Mutating a minibinder against an NlpC/P60 domain-containing protein

The target is an NlpC/P60 domain-containing protein from the Terrabacteria group, possibly a single domain of it.

Target sequence: MEVQAAPTYDAAADAEPVVSESVAYEGGSDTVSRAYACLGAPYVWGGVGPNGYDCSGLVSYCLTGQHTRLGTTYTFMGWPQVSDPQPGDVCVNWSHTGIYIGGGQMIHAADYGTGVIIGPVQSGMIIVRY

Starting minibinder: SFGKEFDEVDEIAEFILEQDLSPEEAAELIFENRKNFTRIQIEEIYLKAAGGDEERALEIGKEFSKLMMAAAQ

Predicted complex (target, then binder):
């Protein structure tokens, strides 16, 4: 079941807990690299890769580097919203999700038959950080 | 679809459930009617057609995904 979420929020990023310097920033770079590597993969319901992804399965793989399900759109909607989106952050609404790559664009498993493509961040999406 | 076309989520989902179609049969029916539904509606069909059985919903969706991949080649 999917529910249309409220409009995006652009408040400042959450207070940064600096435990290990730059680990979160390096994670963003790996996330983007994995997202680009997935371009062209088919959309598969329940898919977490390598042979196909659904929208949250793609995001799960990109964030963790593992072919396991980290969460669904409902999970990601609960993560801290950011006001200064960076490549590697997560675009999400209640029904869809993708990996932000800058310039108002994301990599996402878009639809059956279409697969993983670059497209615009969609209406009603917020941008959150893992 | 022997002269019947489904264009409502609840109608096709109820048919699949009531006829106790296999995941393969359900996916084929959804595939035949796919132009009448968005991605979100198709995924809603899996969930409703499975009658609350999450594993069955997953199986229907995986079979449908196979049909879409074959058609995209």
């Amino acid at each position: 079941m999917e529910v249309q979420a409220a409009p995006t929020y652009d408040a400042a990023a959450d207070a940064e807990p600096v435990v290990s310097e730059s680990v979160a920033y390096e994670g963003g770079s790996d996330t983007v690299s994995r997202a680009y590597a997935c371009l062209g993969a088919p959309y598969v319901w329940g898919g977490v890769g390598p042979n196909g992804y659904d929208c949250s399965g793609l995001v799960s793989y990109c964030l963790t580097g593992q072919h396991t399900r980290l969460g669904t759109t409902y999970t990601f909607m609960g993560w801290p919203q950011v006001s200064d989106p960076q490549p590697g952050d997560v675009c999400v609404n209640w029904s869809h999700t993708g990996i932000y790559i800058g310039g108002g664009q994301m990599i996402h498993a878009a639809d059956y038959g279409t697969g993983v493509i670059i497209g615009p961040v969609q209406s009603g999406m917020i941008i959150v950080r893992y | 679809s022997f002269g019947k076309e489904f264009d409502e989520v609840d109608e096709i989902a109820e048919f699949i459930l009531e006829q106790d179609l296999s995941p393969e049969e359900a996916a084929e029916l959804i595939f035949e009617n796919r132009k009448n539904f968005t991605r979100i509606q198709i995924e809603e069909i899996y969930l409703k057609a499975a009658g609350g059985d999450e594993e069955r919903a997953l199986e229907i969706g995986k079979e449908f995904s196979k049909l879409m991949m074959a058609a995209a080649q």

All structures and effects on binding described here are computer predictions, not measurements.

The first variant combines E43H, A57W and L58Y, and it ranks far worse than the starting design. Binder E43, on helix 3, normally hydrogen-bonds to target Y43 and Y112 and lies against target W45, while binder A57 and L58, on helix 4, only graze the area around W45. The variant has no reliably predicted placement on the target. Losing the carboxylate could be responsible, as could the added aromatic bulk.

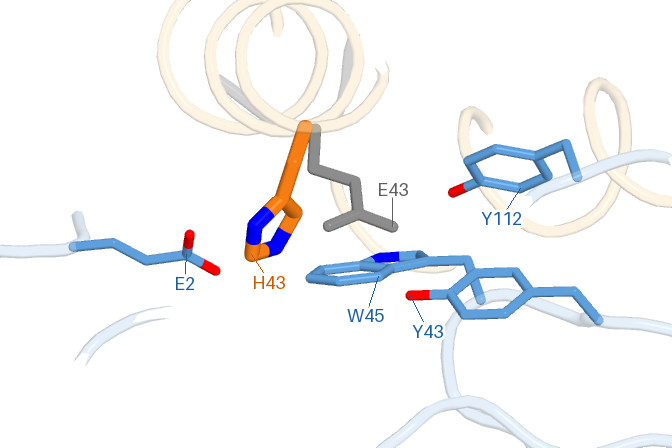
E43H overlaid on the earlier pose near target Y43, W45 and Y112, with the old side chain gray, the new one orange and target residues blue. In every panel, a dashed line is a polar contact in that particular model; a bond that most other predictions lack is treated as absent in the text.

M68A alone is predicted to weaken binding greatly. The methionine, on binder helix 4, rests against the ring of target Y112, and with alanine there the model cannot settle on a complex. In this setting, the long nonpolar side chain appears to supply packing that a methyl group cannot replace.

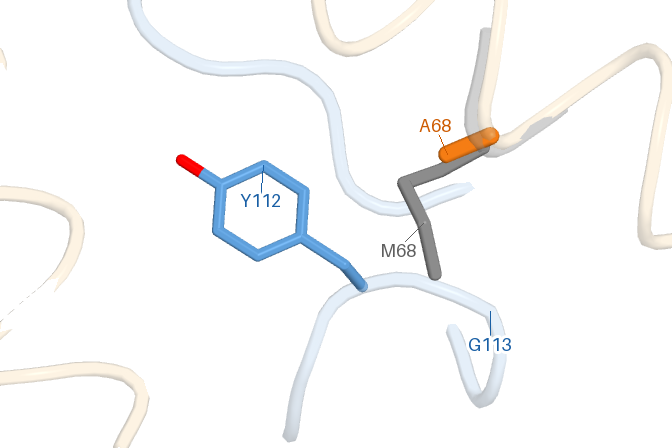
M68A overlaid on the earlier pose, beside target Y112 and G113.

With E43R, the design ranks lower. The binder adopts a different pose, in which the arginine touches target G46 and V48 and makes neither of the glutamate's hydrogen bonds. A carboxylate accepts hydrogen bonds from tyrosine hydroxyls well, so a longer, positively charged donor is probably a poor substitute. The starting design remains the current lead.

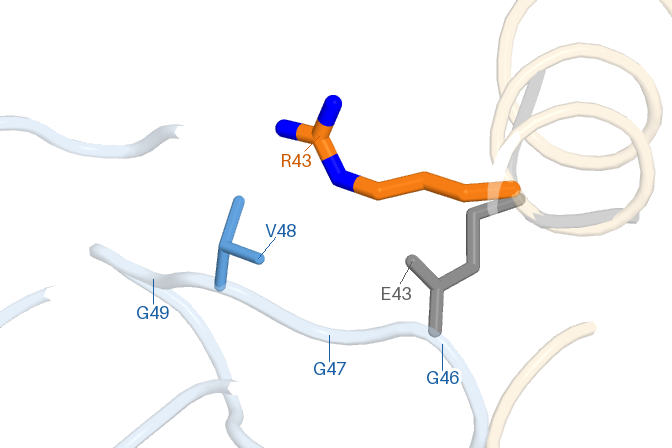
E43R, with the old binder overlaid on the new pose, near target G46, G47, V48 and G49.

A variant carrying L58F, F64Y and M68A is predicted to bind more tightly and becomes the current lead. The contacts of these helix 4 positions hardly change: F58 brushes target W45 and G46 as leucine did, and both Y64 and A68 sit against target Y112. They therefore do not explain the gain. M68A was very costly alone, so one or both aromatic substitutions apparently compensate for it. The effect of a mutation can depend on its neighbors.

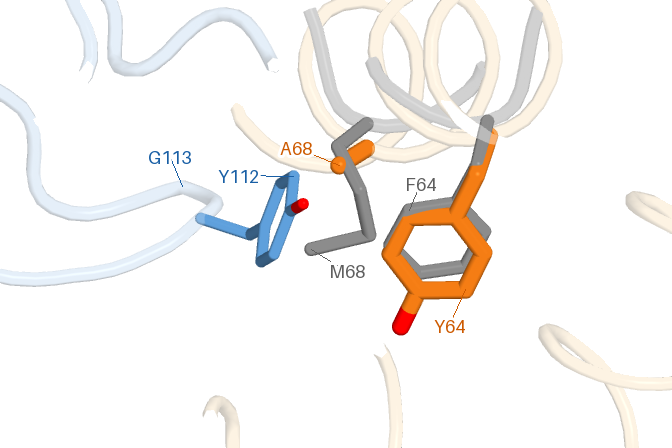
M68A and F64Y beside target Y112 and G113.

Adding R39A, F58L and A68R to the current lead makes it rank far lower, with no dependable pose. Binder R39, on helix 3, hydrogen-bonds to target Y43, H96 and the S95 backbone, and it also lies against Y43, D111 and Y112. Alanine cannot reproduce that network. However, this variant also removes the phenylalanine at 58 and puts a large charged residue next to target Y112, so the blame cannot be assigned.

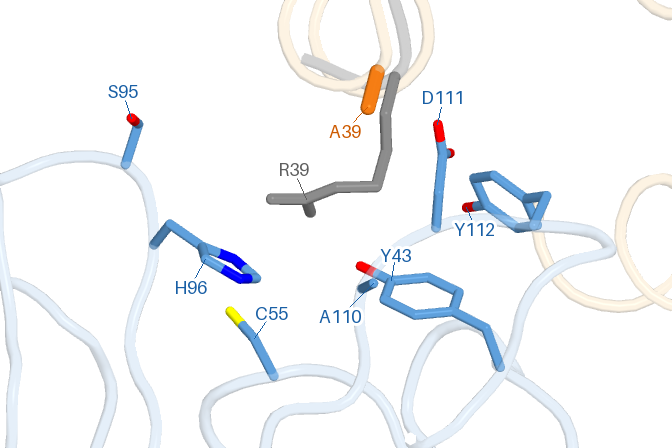
R39A overlaid on the earlier pose, among target Y43, S95, H96, D111 and Y112.

Together, A57F, G61D and S65E are predicted to weaken binding sharply. In the current lead, binder A57 and G61 just skim target W45, while binder S65 touches target V44 and hydrogen-bonds to the W45 backbone. No convincing complex emerges for the variant. Three small residues have grown, and two have become charged, which plausibly keeps helix 4 from approaching this target loop.

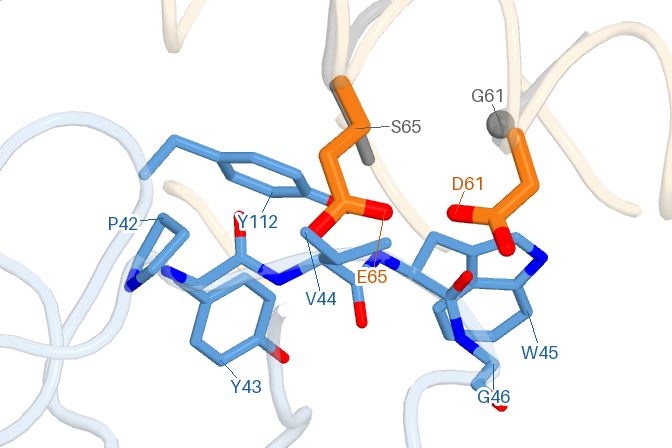
S65E and G61D overlaid on the earlier pose, along target residues P42 to G46.

R39K ranks about the same as the current lead and is not kept. Lysine retains the hydrogen bond to target Y43 and the packing with Y43 and Y112, and it bonds to the target A110 backbone in place of H96 and S95. Elsewhere, binder L47 and A57 gain contact with target W45, and binder F58 with target G46. Binder I40 loses target S95, binder S65 loses target V44, and binder E43 no longer bonds to target Y43. A long, positive side chain seems sufficient at 39, even with the interface somewhat rearranged.

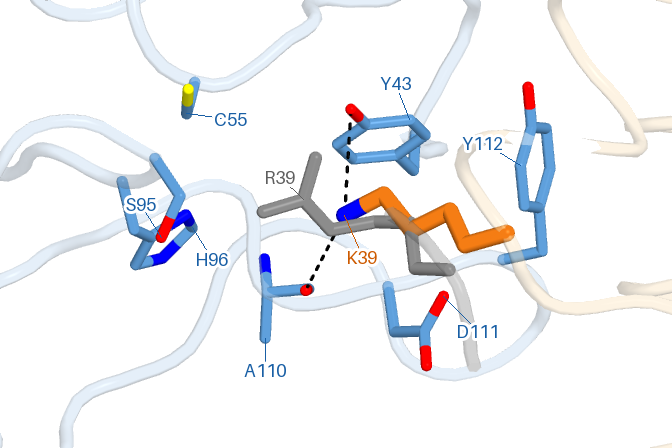
R39K among target Y43, S95, H96, A110, D111 and Y112.

M69I is predicted to strengthen binding, and this variant takes over as the current lead. On binder helix 4, the methionine touched target P42 and V44, whereas isoleucine touches only P42. A lost contact does not account for an improvement, though a compact, less flexible hydrophobic side chain may fit the proline better.

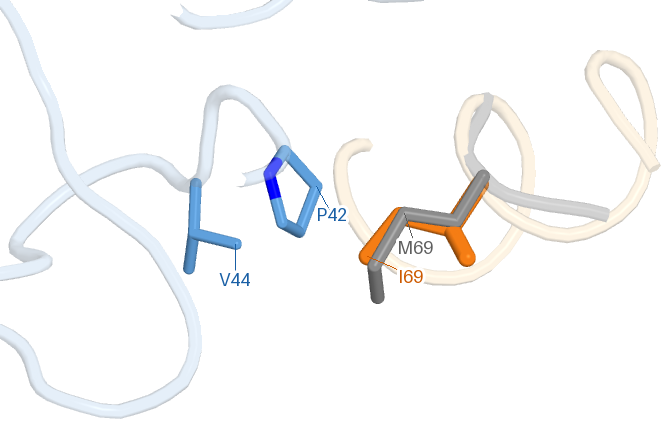
M69I next to target P42 and V44.

Q19N leaves the ranking essentially unchanged, and the current lead stays. This position is on binder helix 1, where neither amide makes a lasting contact with the target. Shortening a polar residue away from the interface would be expected to matter little.

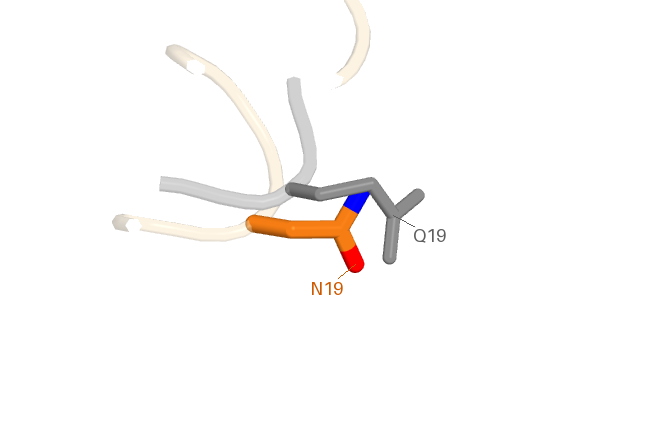
Q19N, with no target residue close enough to be drawn.

The R39S variant is predicted to bind much more weakly. In the current lead, the arginine reaches target Y43, H96 and the backbones of S95 and A110 with hydrogen bonds. With serine, the binder's placement becomes uncertain. A hydroxyl can donate a hydrogen bond, but this one is uncharged and probably too close to the helix to reach those partners.

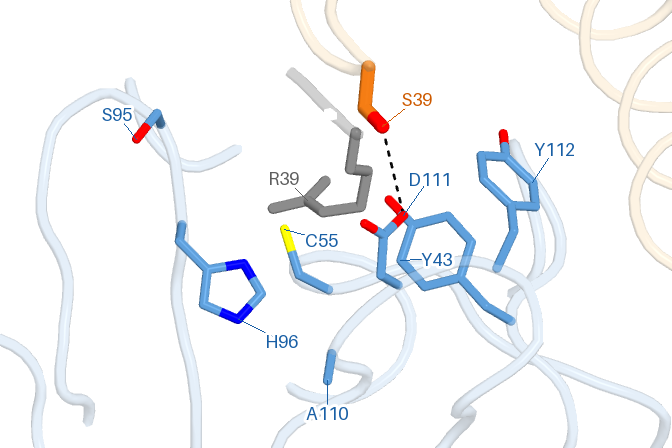
R39S among target Y43, S95, H96, A110, D111 and Y112.

R39M also ranks far lower and yields no trustworthy pose. Methionine has much of arginine's length and could in principle lie against target Y43 and Y112, but it has neither a charge nor a side-chain donor. Reach and nonpolar packing alone appear to be insufficient.

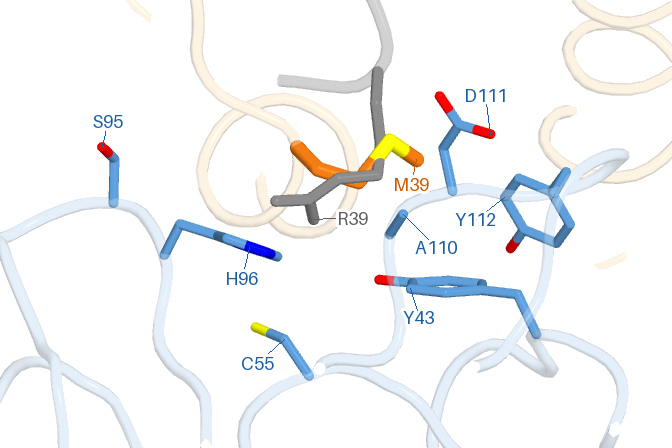
R39M among target Y43, S95, H96, A110, D111 and Y112.

With K62Q, the design is predicted to bind more tightly, giving a new current lead. The lysine on binder helix 4 leaned against target V44, whereas glutamine hydrogen-bonds to the backbone of target W45. A neutral amide suits exposed backbone groups, and the new bond may help binder S65 hold the same loop.

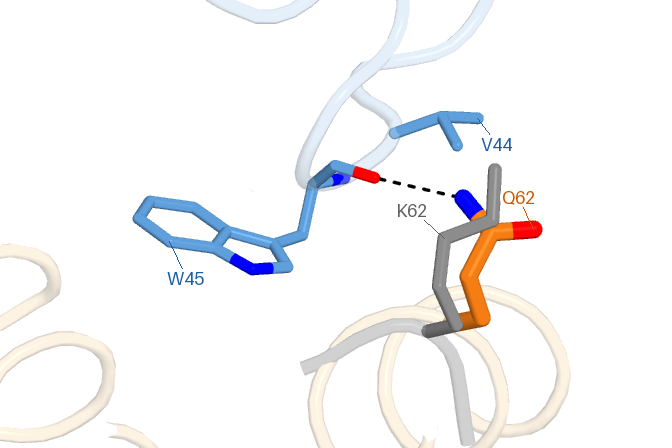
K62Q beside target V44 and W45.

R39Y ranks much worse than the current lead, and the model finds no clear way to dock it. Tyrosine offers bulk and a hydroxyl, but its rigid, neutral ring is unlikely to reproduce the arginine's bonds to target Y43, H96 and S95. The aromatic residues lining this site evidently do not make it a good home for another tyrosine.

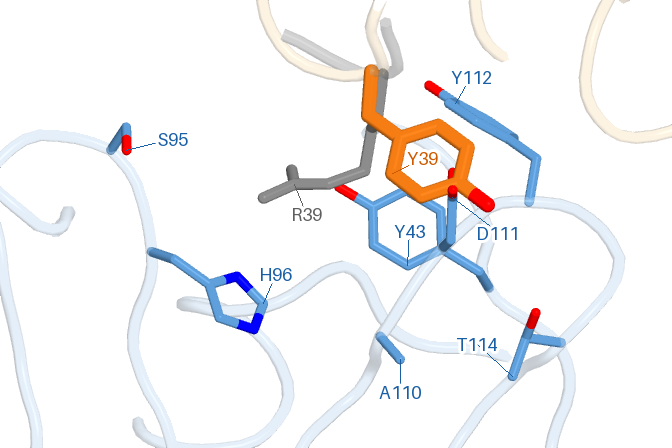
R39Y overlaid on the earlier pose, among target Y43, H96, D111, Y112 and T114.

A large predicted weakening of binding follows from S65G, which leaves the pose unresolved. Removing the serine side chain takes away the group that can touch target V44 and bond to the W45 backbone. Glycine may also loosen binder helix 4. Being small is apparently not enough at this position.

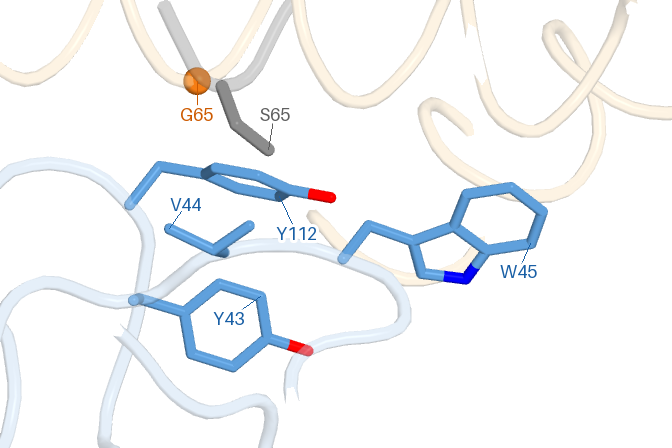
S65G near target Y43, V44, W45 and Y112.

The R39V variant ranks far lower, without a well-defined complex. Valine is short, branched and nonpolar, so it presumably can neither reach toward target D111 nor replace the arginine's hydrogen bonds to target Y43 and H96.

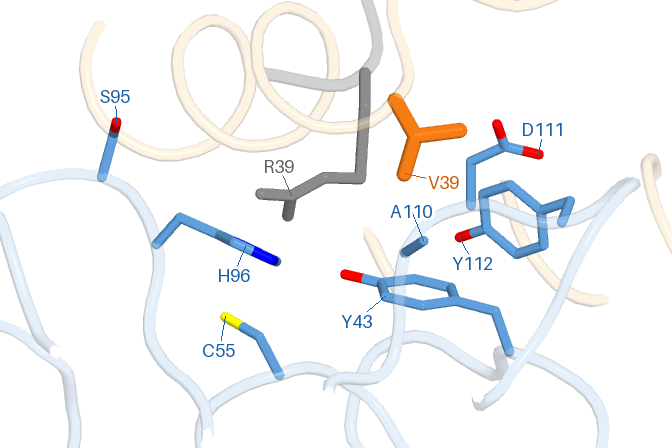
R39V among target Y43, S95, H96, A110, D111 and Y112.

Combining R39N, Y46M and S65P is predicted to weaken binding severely, and no reliable pose remains. Asparagine is shorter than arginine and uncharged. Binder Y46, on helix 3, contacts target W45 and hydrogen-bonds to target Y112, a bond methionine is poorly equipped to make. Proline at 65 removes the serine hydroxyl and may distort helix 4. Any of the three could contribute.

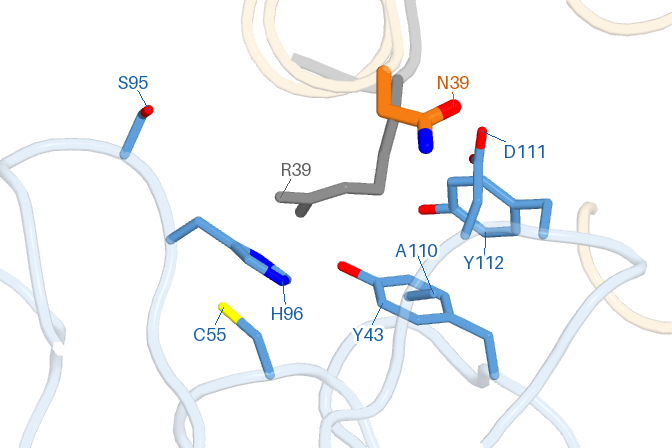
R39N overlaid on the earlier pose, among target Y43, S95, H96, D111 and Y112.

R39Q is predicted to bind far more weakly, again with an uncertain placement. Glutamine is fairly long and can donate hydrogen bonds, yet it does not stand in for arginine around target Y43 and H96. Since lysine was tolerated in an earlier lead, positive charge combined with reach is the likeliest requirement, perhaps because target D111 is nearby.

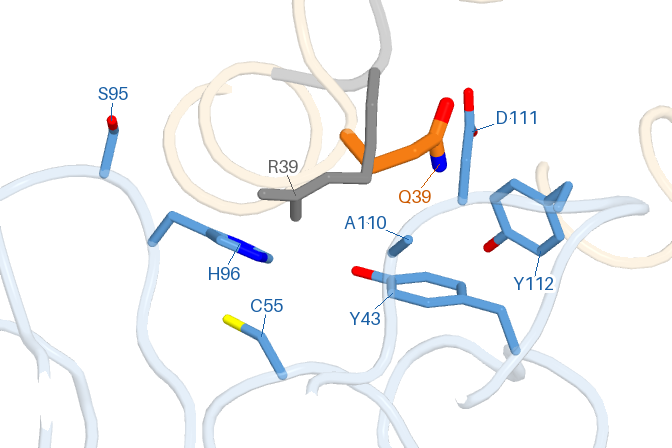
R39Q among target Y43, S95, H96, A110, D111 and Y112.

With E43N, the design ranks much lower and has no dependable binding pose. Asparagine is polar, but it is neutral and one carbon shorter than glutamate, so it probably cannot bridge the hydroxyls of target Y43 and Y112. Together with E43R, this suggests that length and negative charge may both matter.

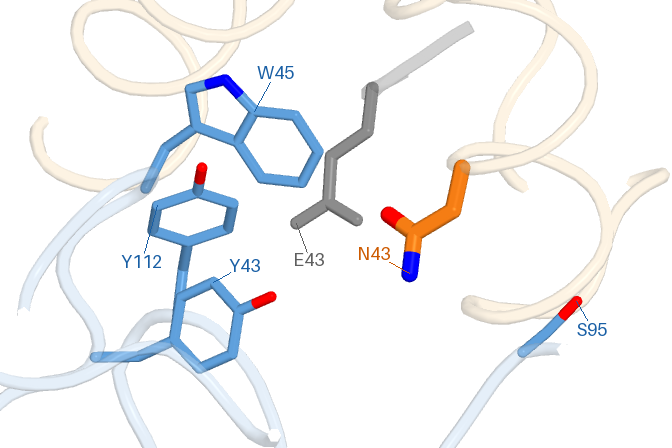
E43N near target Y43, W45, S95 and Y112.

A variant with I40Q, S65I and I69F ranks far worse, and its complex cannot be modelled with confidence. In the current lead, binder I40 rests against target S95, binder S65 bonds to the target W45 backbone, and binder I69 meets target P42. The mutations make the first contact polar, remove the hydroxyl from the second and enlarge the third. Crowding along the target loop is plausible, but the effects are not separated.

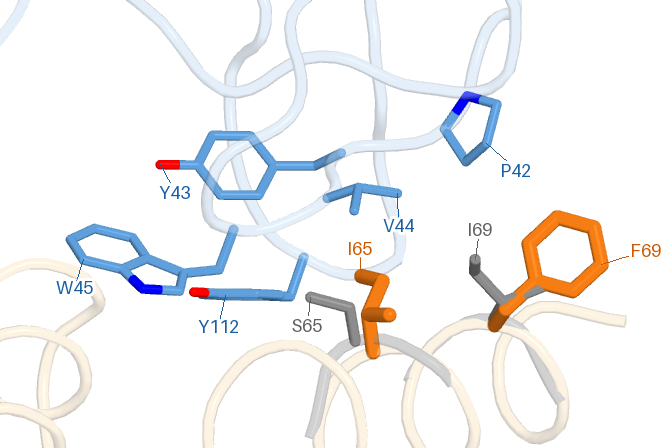
S65I and I69F overlaid on the earlier pose, near target P42, Y43, V44, W45 and Y112.

The best design overall is the lead established by K62Q, which carries L58F, K62Q, F64Y, M68A and M69I, all on helix 4. It ranks far higher than the starting design, and its interface is predicted with confidence.

Final minibinder: SFGKEFDEVDEIAEFILEQDLSPEEAAELIFENRKNFTRIQIEEIYLKAAGGDEERAFEIGQEYSKLAIAAAQ

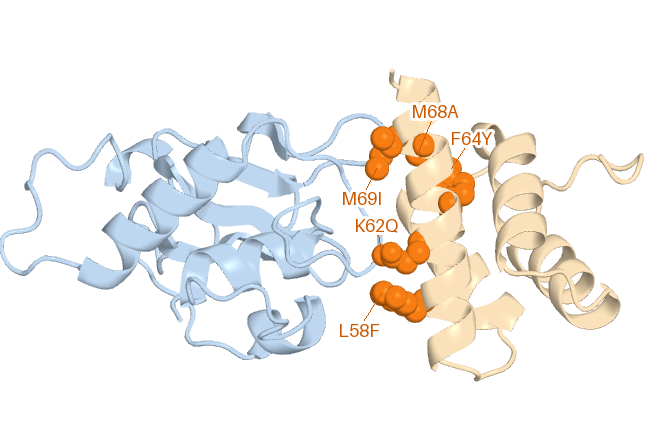
The final complex, with the target pale blue, the binder pale orange and side chains that differ from the start as orange spheres.

The predictions favor a binder that grips two target loops, P42 to G46 and A110 to G113, with Y43, W45 and Y112 at the center. On binder helix 3, position 39 needs a long, positive side chain, either arginine or, in the one setting tried, lysine. Position 43 favors glutamate, which bonds to both target tyrosines. Binder Y46 adds packing and a hydrogen bond at target Y112, and binder I40 covers target S95, though neither was mutated alone.

On helix 4, the predictions favor serine at 65 and glutamine at 62 for bonding to the target W45 backbone, and isoleucine at 69 against target P42. Binder F58, Y64 and A68 are favored as a set, with F58 at target G46 and the other two at target Y112. The changes to avoid are neutral residues at 39, arginine or asparagine at 43, glycine at 65, and alanine at 68 without its accompanying mutations. Crowding the target's P42 to G46 loop with bulky or acidic residues also looks unfavorable, although that evidence comes only from combined mutations.